User: The target is a polyketide cyclase from Pigmentibacter, possibly one domain of it.

Target sequence: MAKKTRGRCIIVNIVTIGGVMWRYKYEKTYENIEKKTIWELWSDIENWKKWNPGIKDSKLNGSFSEGSTFTLITLEGREVNLKLIEVVKEHKFVDCTQLPGAKMYGIHEIIPEKNGVRLVTIIKIEGILTFLWKRIIGNKIVQKIPQQTENLVELAKKT

Starting minibinder: SAAERFRRQLSRLMRRYRRIIRRGEQRGMSEAEIARELDEAVEEPEETIRPLFDRLFRRRRRR

Predicted starting complex, target first:
């Protein structure tokens, strides 16, 4: 009988002489899931709407590799342009987008566990206008992360 | 225009944020105290900036 775990979220605000940053982390462990299956769904950017309910459409320009860009169209109709700044196959990818007065990062990790994986999603905003973009964008994104993670795993179990 | 208003609101908020951080550091305020002031300072401008952002960054129909 598989044990059901609960997700954990951690919010960190940092305001230092060197900079302003806001960070949200969500993580949850899933049994009987292979890292390869999750990676295939993550790297298949053009099908993210199948598990991410906040996305109407998405397009990858080139391969799923460092330096490539991709575009998301949100349900609200907003166009977001992102760059893959780190890609480690079956382990981690990081996307970055520029906002006025800030940068916003999506950090996605797969950590092996005894009988499955631990999925980690981090949303980070840094820059002078961090708290503006936290209120306008960040809070809405992180609100959906637990459910979008469940949707991703549910789809992974069907493949 | 909406773009001019957006830029003005962002510039005004940036200047206010720099002032809050500078004064907080000079007064020896903790990071938590400064963060609270920054978050409070954006509450009112957010009401003006959000609809401008939504209008300016909505995908436009292509020709």
């Amino acid at each position: 009988m598989a044990k059901k775990t609960r997700g954990r979220c951690i919010i960190v605000n940092i305001v230092t002489i060197g900079g302003v940053m806001w960070r949200y982390k969500y993580e949850k462990t899933y049994e009987n899931i292979e890292k390869k299956t999750i990676w295939e769904l993550w790297s298949d950017i053009e099908n993210w709407k199948k598990w991410n309910p906040g996305i109407k459409d998405s397009k990858l320009n080139g391969s799923f590799s460092e330096g490539s860009t991709f575009t998301l169209i949100t349900l609200e109709g907003r166009e977001v342009n992102l760059k893959l700044i780190e890609v480690v196959k079956e382990h981690k990818f990081v996307d970055c987008t520029q906002l006025p007065g800030a940068k916003m990062y999506g950090i996605h990790e797969i950590i092996p566990e005894k009988n499955g994986v631990r999925l980690v999603t981090i949303i980070k905003i840094e820059g002078i206008l961090t708290f503006l973009w936290k209120r306008i964008i960040g809070n809405k994104i992180v609100q959906k992360i637990p459910q979008q993670t469940e949707n991703l795993v549910e789809l992974a179990k069907k493949t | 225009s909406a773009a001019e208003r957006f830029r003005r609101q962002l510039s005004r908020l940036m200047r206010r944020y720099r002032r809050i951080i500078r004064r907080g550091e000079q007064r020896g305020m903790s990071e938590a105290e400064i963060a609270r002031e920054l978050d409070e300072a954006v509450e009112e401008p957010e009401e003006t900036i959000r609809p401008l952002f939504d209008r300016l960054f909505r995908r436009r129909r292509r020709r």

All structures and binding outcomes here are computed predictions, with no measurements behind them.

The first step is F53->I in the binder's second helix. What does it do?

Advisor: F53 rests against target R78, W133, I136 and I137. The change is predicted to diminish binding, so the starting design remains the running best. Isoleucine keeps W133 and I136 but loses R78 and I137, probably because a short, branched side chain cannot span the surface that the ring covers.

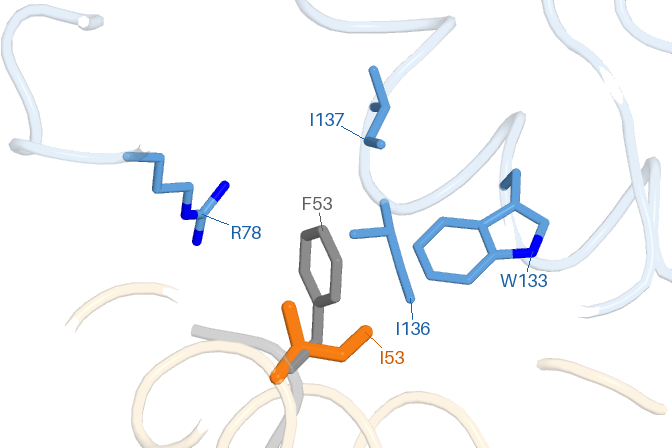
F53->I beside target R78, W133, I136 and I137, with the old side chain gray, the new one orange and target residues blue. Only one of the repeated predictions is pictured each time, with dashes for its possible hydrogen bonds; the description keeps to bonds found in a majority of the models.

User: What about V42->M + E46->D + F53->Y?

Advisor: In the second helix, V42 touches target L132 and R135, E46 forms a salt bridge with R135, and F53 covers the patch just described. The set is predicted to be strongly deleterious and is dropped. Y53 keeps the phenylalanine's partners, M42 trades R135 for F131, and the shorter D46 loses the salt bridge. Weaker pairing with R135 or a poorly accommodated tyrosine hydroxyl could be responsible.

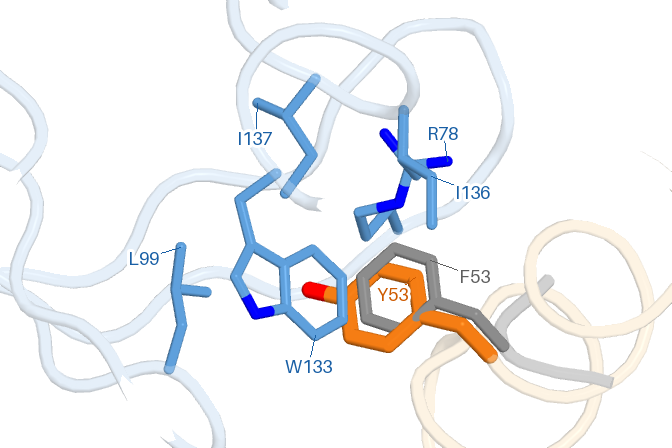
F53->Y with target R78, L99, W133, I136 and I137.

User: How does L13->F + A35->V + R50->F fare?

Advisor: L13, in the first helix, meets target L129 and L132, while A35, in the second, meets V15 and F131. R50 hydrogen bonds to the backbone of target R135 and I136 and lies near the like-charged K140. This variant is inferior by the score and is not kept. V35 adds target N13, but F13 loses L129, and F50 touches R135 and I136 without hydrogen bonding. Binder D39 also loses its salt bridge to R135, so the polar losses may outweigh the added packing.

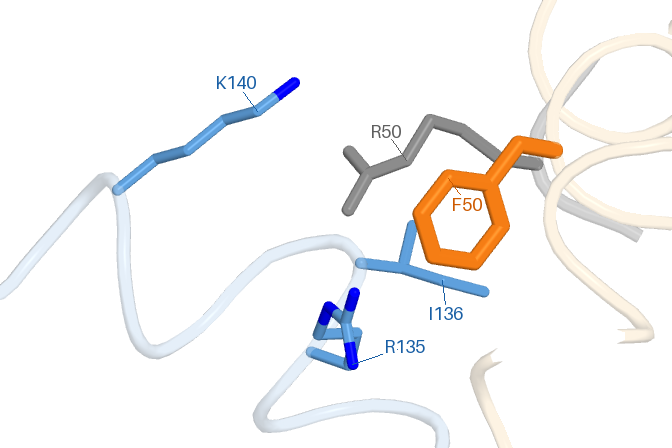
R50->F with target R135, I136 and K140.

User: And F6->E + D39->S + R58->K?

Advisor: F6, in the first helix, lies against target P100 and W133. D39 touches target F131 and pairs with K134 and R135, and loop residue R58 hydrogen bonds to the backbone of target E76. Together the changes are predicted to diminish binding, and the starting design stays. The binder docks differently, with E6 pairing with target R78 beside W133, I136 and I137, while S39 and K58 find no lasting partner. Losing both an aromatic contact and the D39 salt bridges plausibly unsettles the original arrangement.

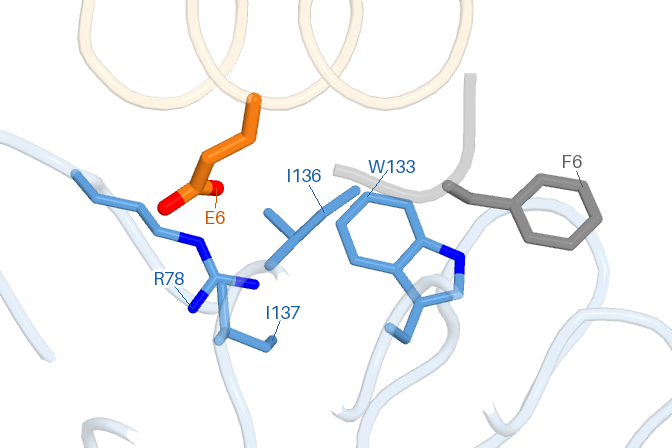
F6->E with target R78, W133, I136 and I137, the two binders superposed.

User: What happens with L13->Y + A35->Y + L38->F?

Advisor: L13 contacts target L129 and L132, A35 contacts V15 and F131, and L38, in the second helix, sits against V15, V20 and F131. The combination is far inferior by the score and is discarded. The binder cannot be placed reliably, so there are no new contacts to read. Three added rings may crowd a surface that fits smaller side chains.

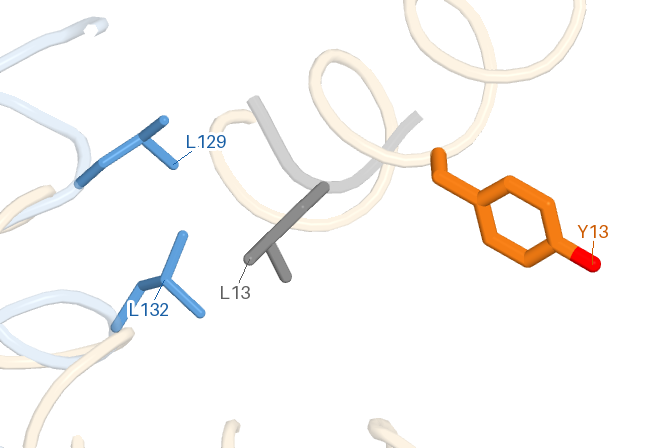
L13->Y overlaid on the running best, with target L129 and L132.

User: How about E25->K + I34->K + L38->F?

Advisor: E25, in the first helix, touches target I17. In the second, I34 touches target V15, and L38 touches V15, V20 and F131. This set is predicted to diminish binding sharply and is also dropped. Neither lysine holds a contact, F38 retains only F131, and binder E31 loses V15. The likely problem is lost cover over V15, whose hydrophobic surface offers little to a charged lysine.

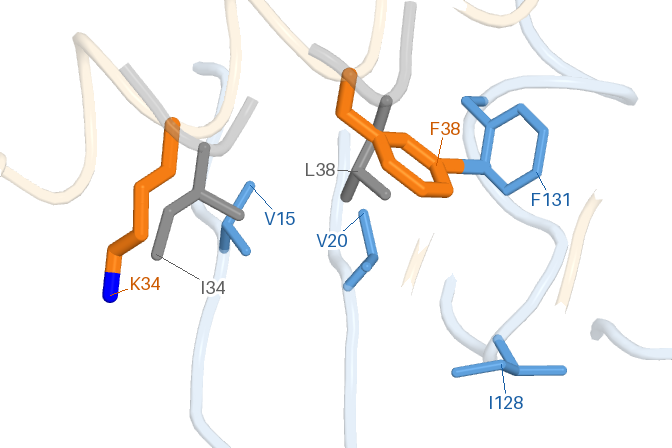
L38->F and I34->K with target V15, V20, I128 and F131.

User: What does L38->F + E46->P + R50->Q give?

Advisor: L38 lies against target V15, V20 and F131, E46 pairs with R135, and R50 bonds to the backbone of R135 and I136. The result is predicted to be strongly deleterious, leaving the running best unchanged. No dependable binding arrangement emerges. Proline removes the acid and tends to kink a helix, which could disturb this whole face, though the other changes may contribute.

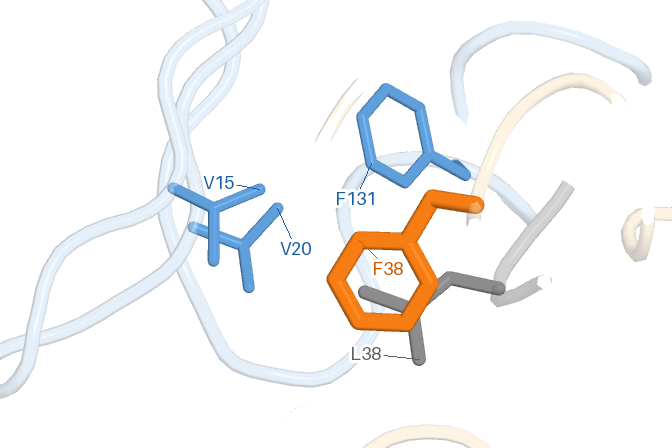
L38->F with target V15, V20 and F131.

User: What about Y17->M alone?

Advisor: Y17, in the first helix, leans on target loop residues I128 and L129. The change is predicted to boost binding, and this variant becomes the running best. M17 touches only I128, but binder R18 now reaches I128 too, V42 gains target F131 and E46 gains I136. A slimmer, flexible side chain may let both helices settle more closely.

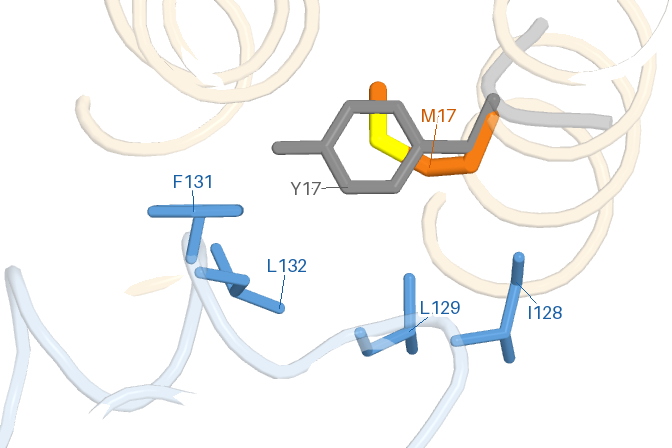
Y17->M with target I128, L129, F131 and L132.

User: On that design, what does L10->R do?

Advisor: L10, in the first helix, nestles against target P100 and L129. Arginine here is far inferior by the score and is not kept. The binder's placement becomes uncertain, probably because a long, charged side chain is costly to bury against these nonpolar residues.

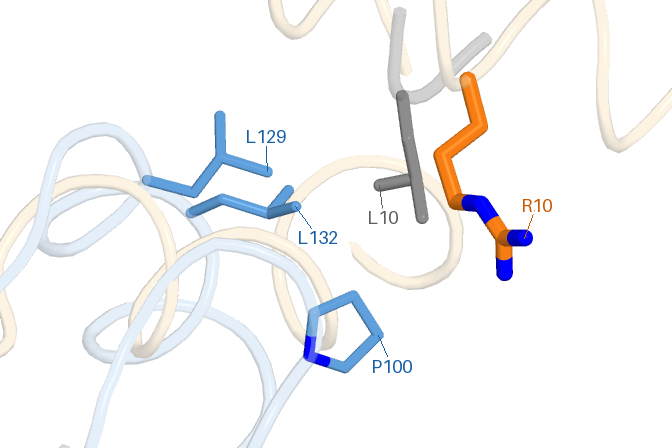
L10->R overlaid on the running best, with target P100, L129 and L132.

User: And F6->K + L38->F + R50->H?

Advisor: In the running best, F6 touches target P100, L38 touches V15, V20 and F131, and R50 bonds to the backbone of R135 and I136. The set is predicted to diminish binding greatly and is rejected. Again there is no trustworthy model of the complex. Every variant carrying F38 so far fares very poorly, which suggests a poor fit for the ring, but it always comes with other changes.

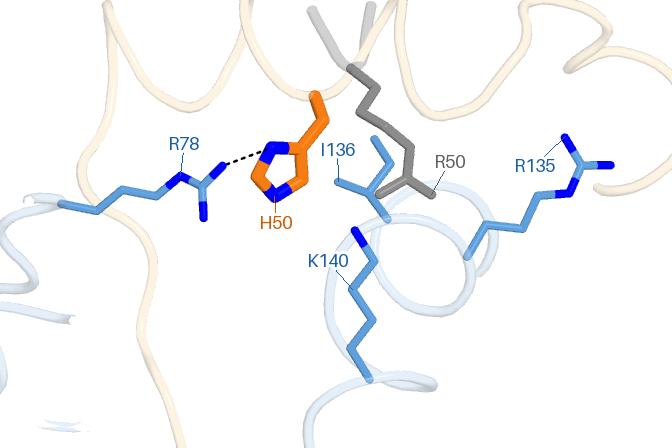
R50->H with target R78, R135, I136 and K140.

User: How does V42->A + F57->E + R59->L compare?

Advisor: V42 touches target F131, L132 and R135. F57, at the end of the second helix, shares a backbone hydrogen bond with target E79, and loop residue R59 touches I73 and shares one with G77. The combination is predicted to be neutral, so the running best stands. A42 keeps only F131, E57 lies against target R78, and L59 disengages. Binder R61 picks up I73 and G77, so the tail may compensate by rearranging.

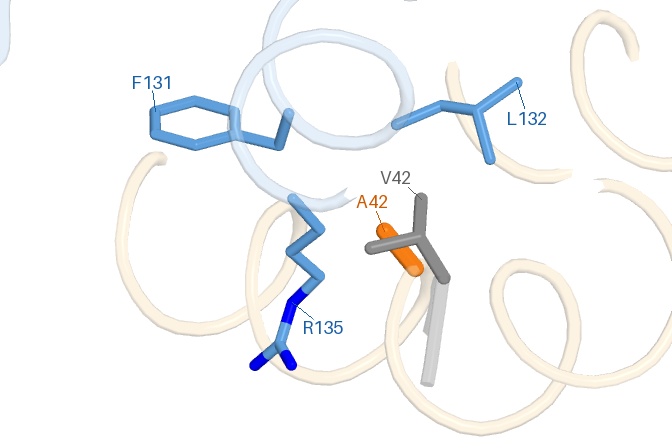
V42->A with target F131, L132 and R135.

User: What about M14->A + E25->R + A35->L?

Advisor: M14, in the first helix, touches target I128 and L129, E25 touches I17, and A35 touches V15 and F131. The set is predicted to be beneficial and becomes the running best, with M17 retained. A14 keeps L129, R25 only grazes target V15 and T16, and L35 spreads across N13, V15, V20 and F131. Binder I21 also gains target G19, and E31 bonds to the backbone of V15. Leucine plausibly fills space that alanine leaves empty, although this step cannot assign the credit.

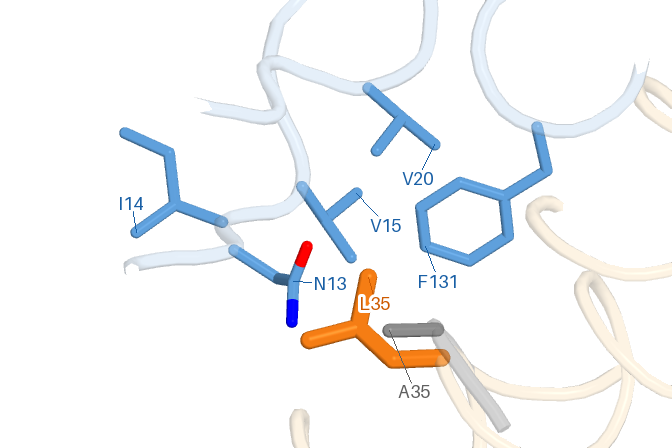
A35->L with target N13, I14, V15, V20 and F131.

User: What if R25->N follows?

Advisor: R25 brushes target V15 and T16. The change is predicted to be neutral, and arginine stays. N25 has no persistent contact, which suggests that the previous gain owes little to the arginine itself.

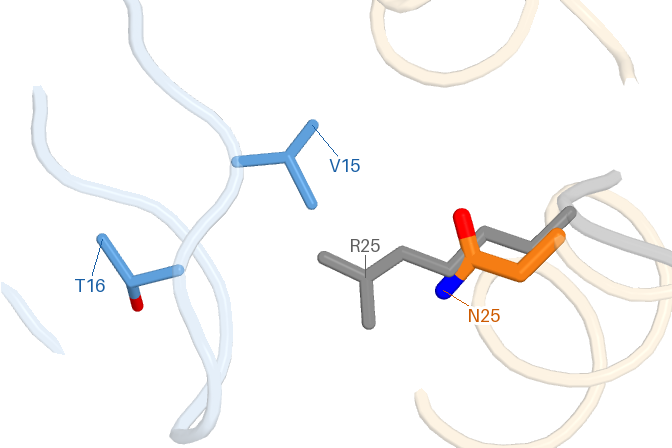
R25->N with target V15 and T16.

User: And R59->E?

Advisor: R59 touches target I73 and bonds backbone to backbone with G77. The variant is about level by the score and is not adopted. E59 preserves both interactions and adds a salt bridge to target K56. The backbone bond needs no particular side chain, and a probably exposed ion pair may add little.

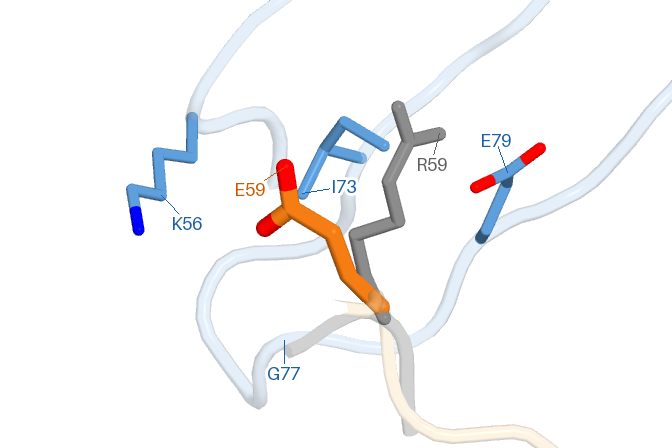
R59->E with target K56, I73, G77 and E79.

User: What does I21->L do?

Advisor: I21, in the first helix, contacts target V15 and G19. The swap is predicted to leave binding about the same, so isoleucine remains. L21 keeps G19 and loses V15, perhaps at little cost because binder I34 and L35 also cover V15.

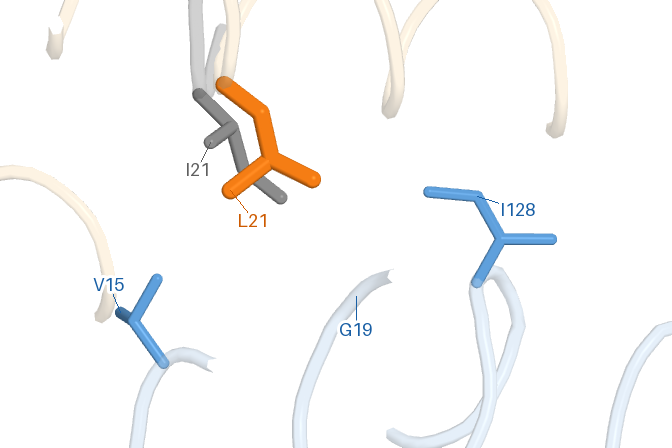
I21->L with target V15, G19 and I128.

User: How does V42->A + F57->E + R59->L fare on this running best?

Advisor: V42 meets target F131, L132 and R135, F57 touches R78 and bonds to the backbone of E79, and R59 engages I73 and G77. The set is again predicted to be neutral and is not kept. A42 holds only F131, E57 stays against R78, and L59 lets go. Binder E43 now reaches target R135 and binder R60 forms a salt bridge with E79, so neighbors may again make up the losses.

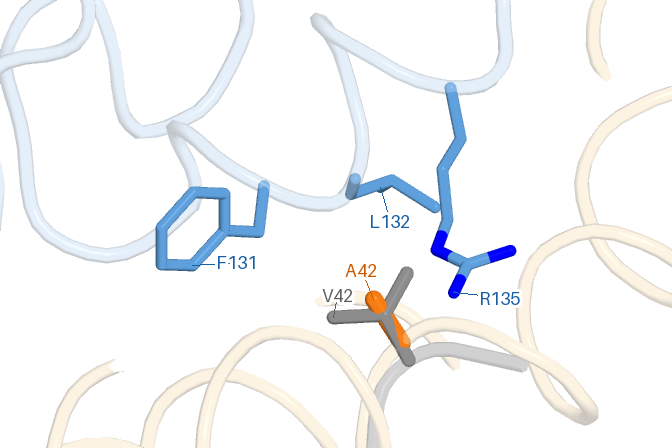
V42->A with target F131, L132 and R135.

User: Which design is best overall?

Advisor: It is the one carrying M14->A + Y17->M + E25->R + A35->L. It is far superior to the start by the score, and its interface is predicted with confidence.

Final sequence: SAAERFRRQLSRLARRMRRIIRRGRQRGMSEAEILRELDEAVEEPEETIRPLFDRLFRRRRRR

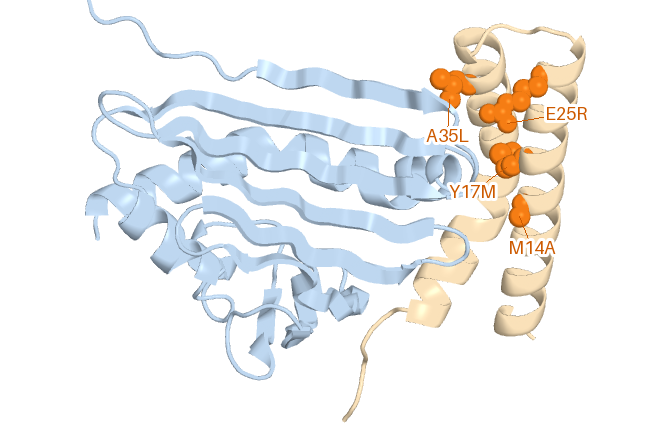
The whole final complex, with the target pale blue, the binder pale orange and side chains that differ from the start as orange spheres.

User: What does this target want from a binder?

Advisor: The predictions favor well-fitted hydrophobic side chains along the target's I128 to I137 stretch and around V15. Single changes give the clearest evidence: leucine over arginine at binder position 10 against target P100 and L129, methionine over tyrosine at 17 beside I128, and phenylalanine over isoleucine at 53 across R78, W133, I136 and I137.

Combined changes suggest, less firmly, keeping F6 against target P100 and W133, a small residue at 14, and aliphatic residues at 13, 34, 35 and 38, with leucine at 35. They also favor the acids D39 and E46 facing target K134 and R135, and R50 bonding to the target backbone. Binder positions 21, 25, 42, 57 and 59 tolerate at least some substitutions.

The predictions argue against charges on the hydrophobic contacts at 6, 10 and 34, aromatic rings at 13 and 38, tyrosine at 35, and proline within the second helix.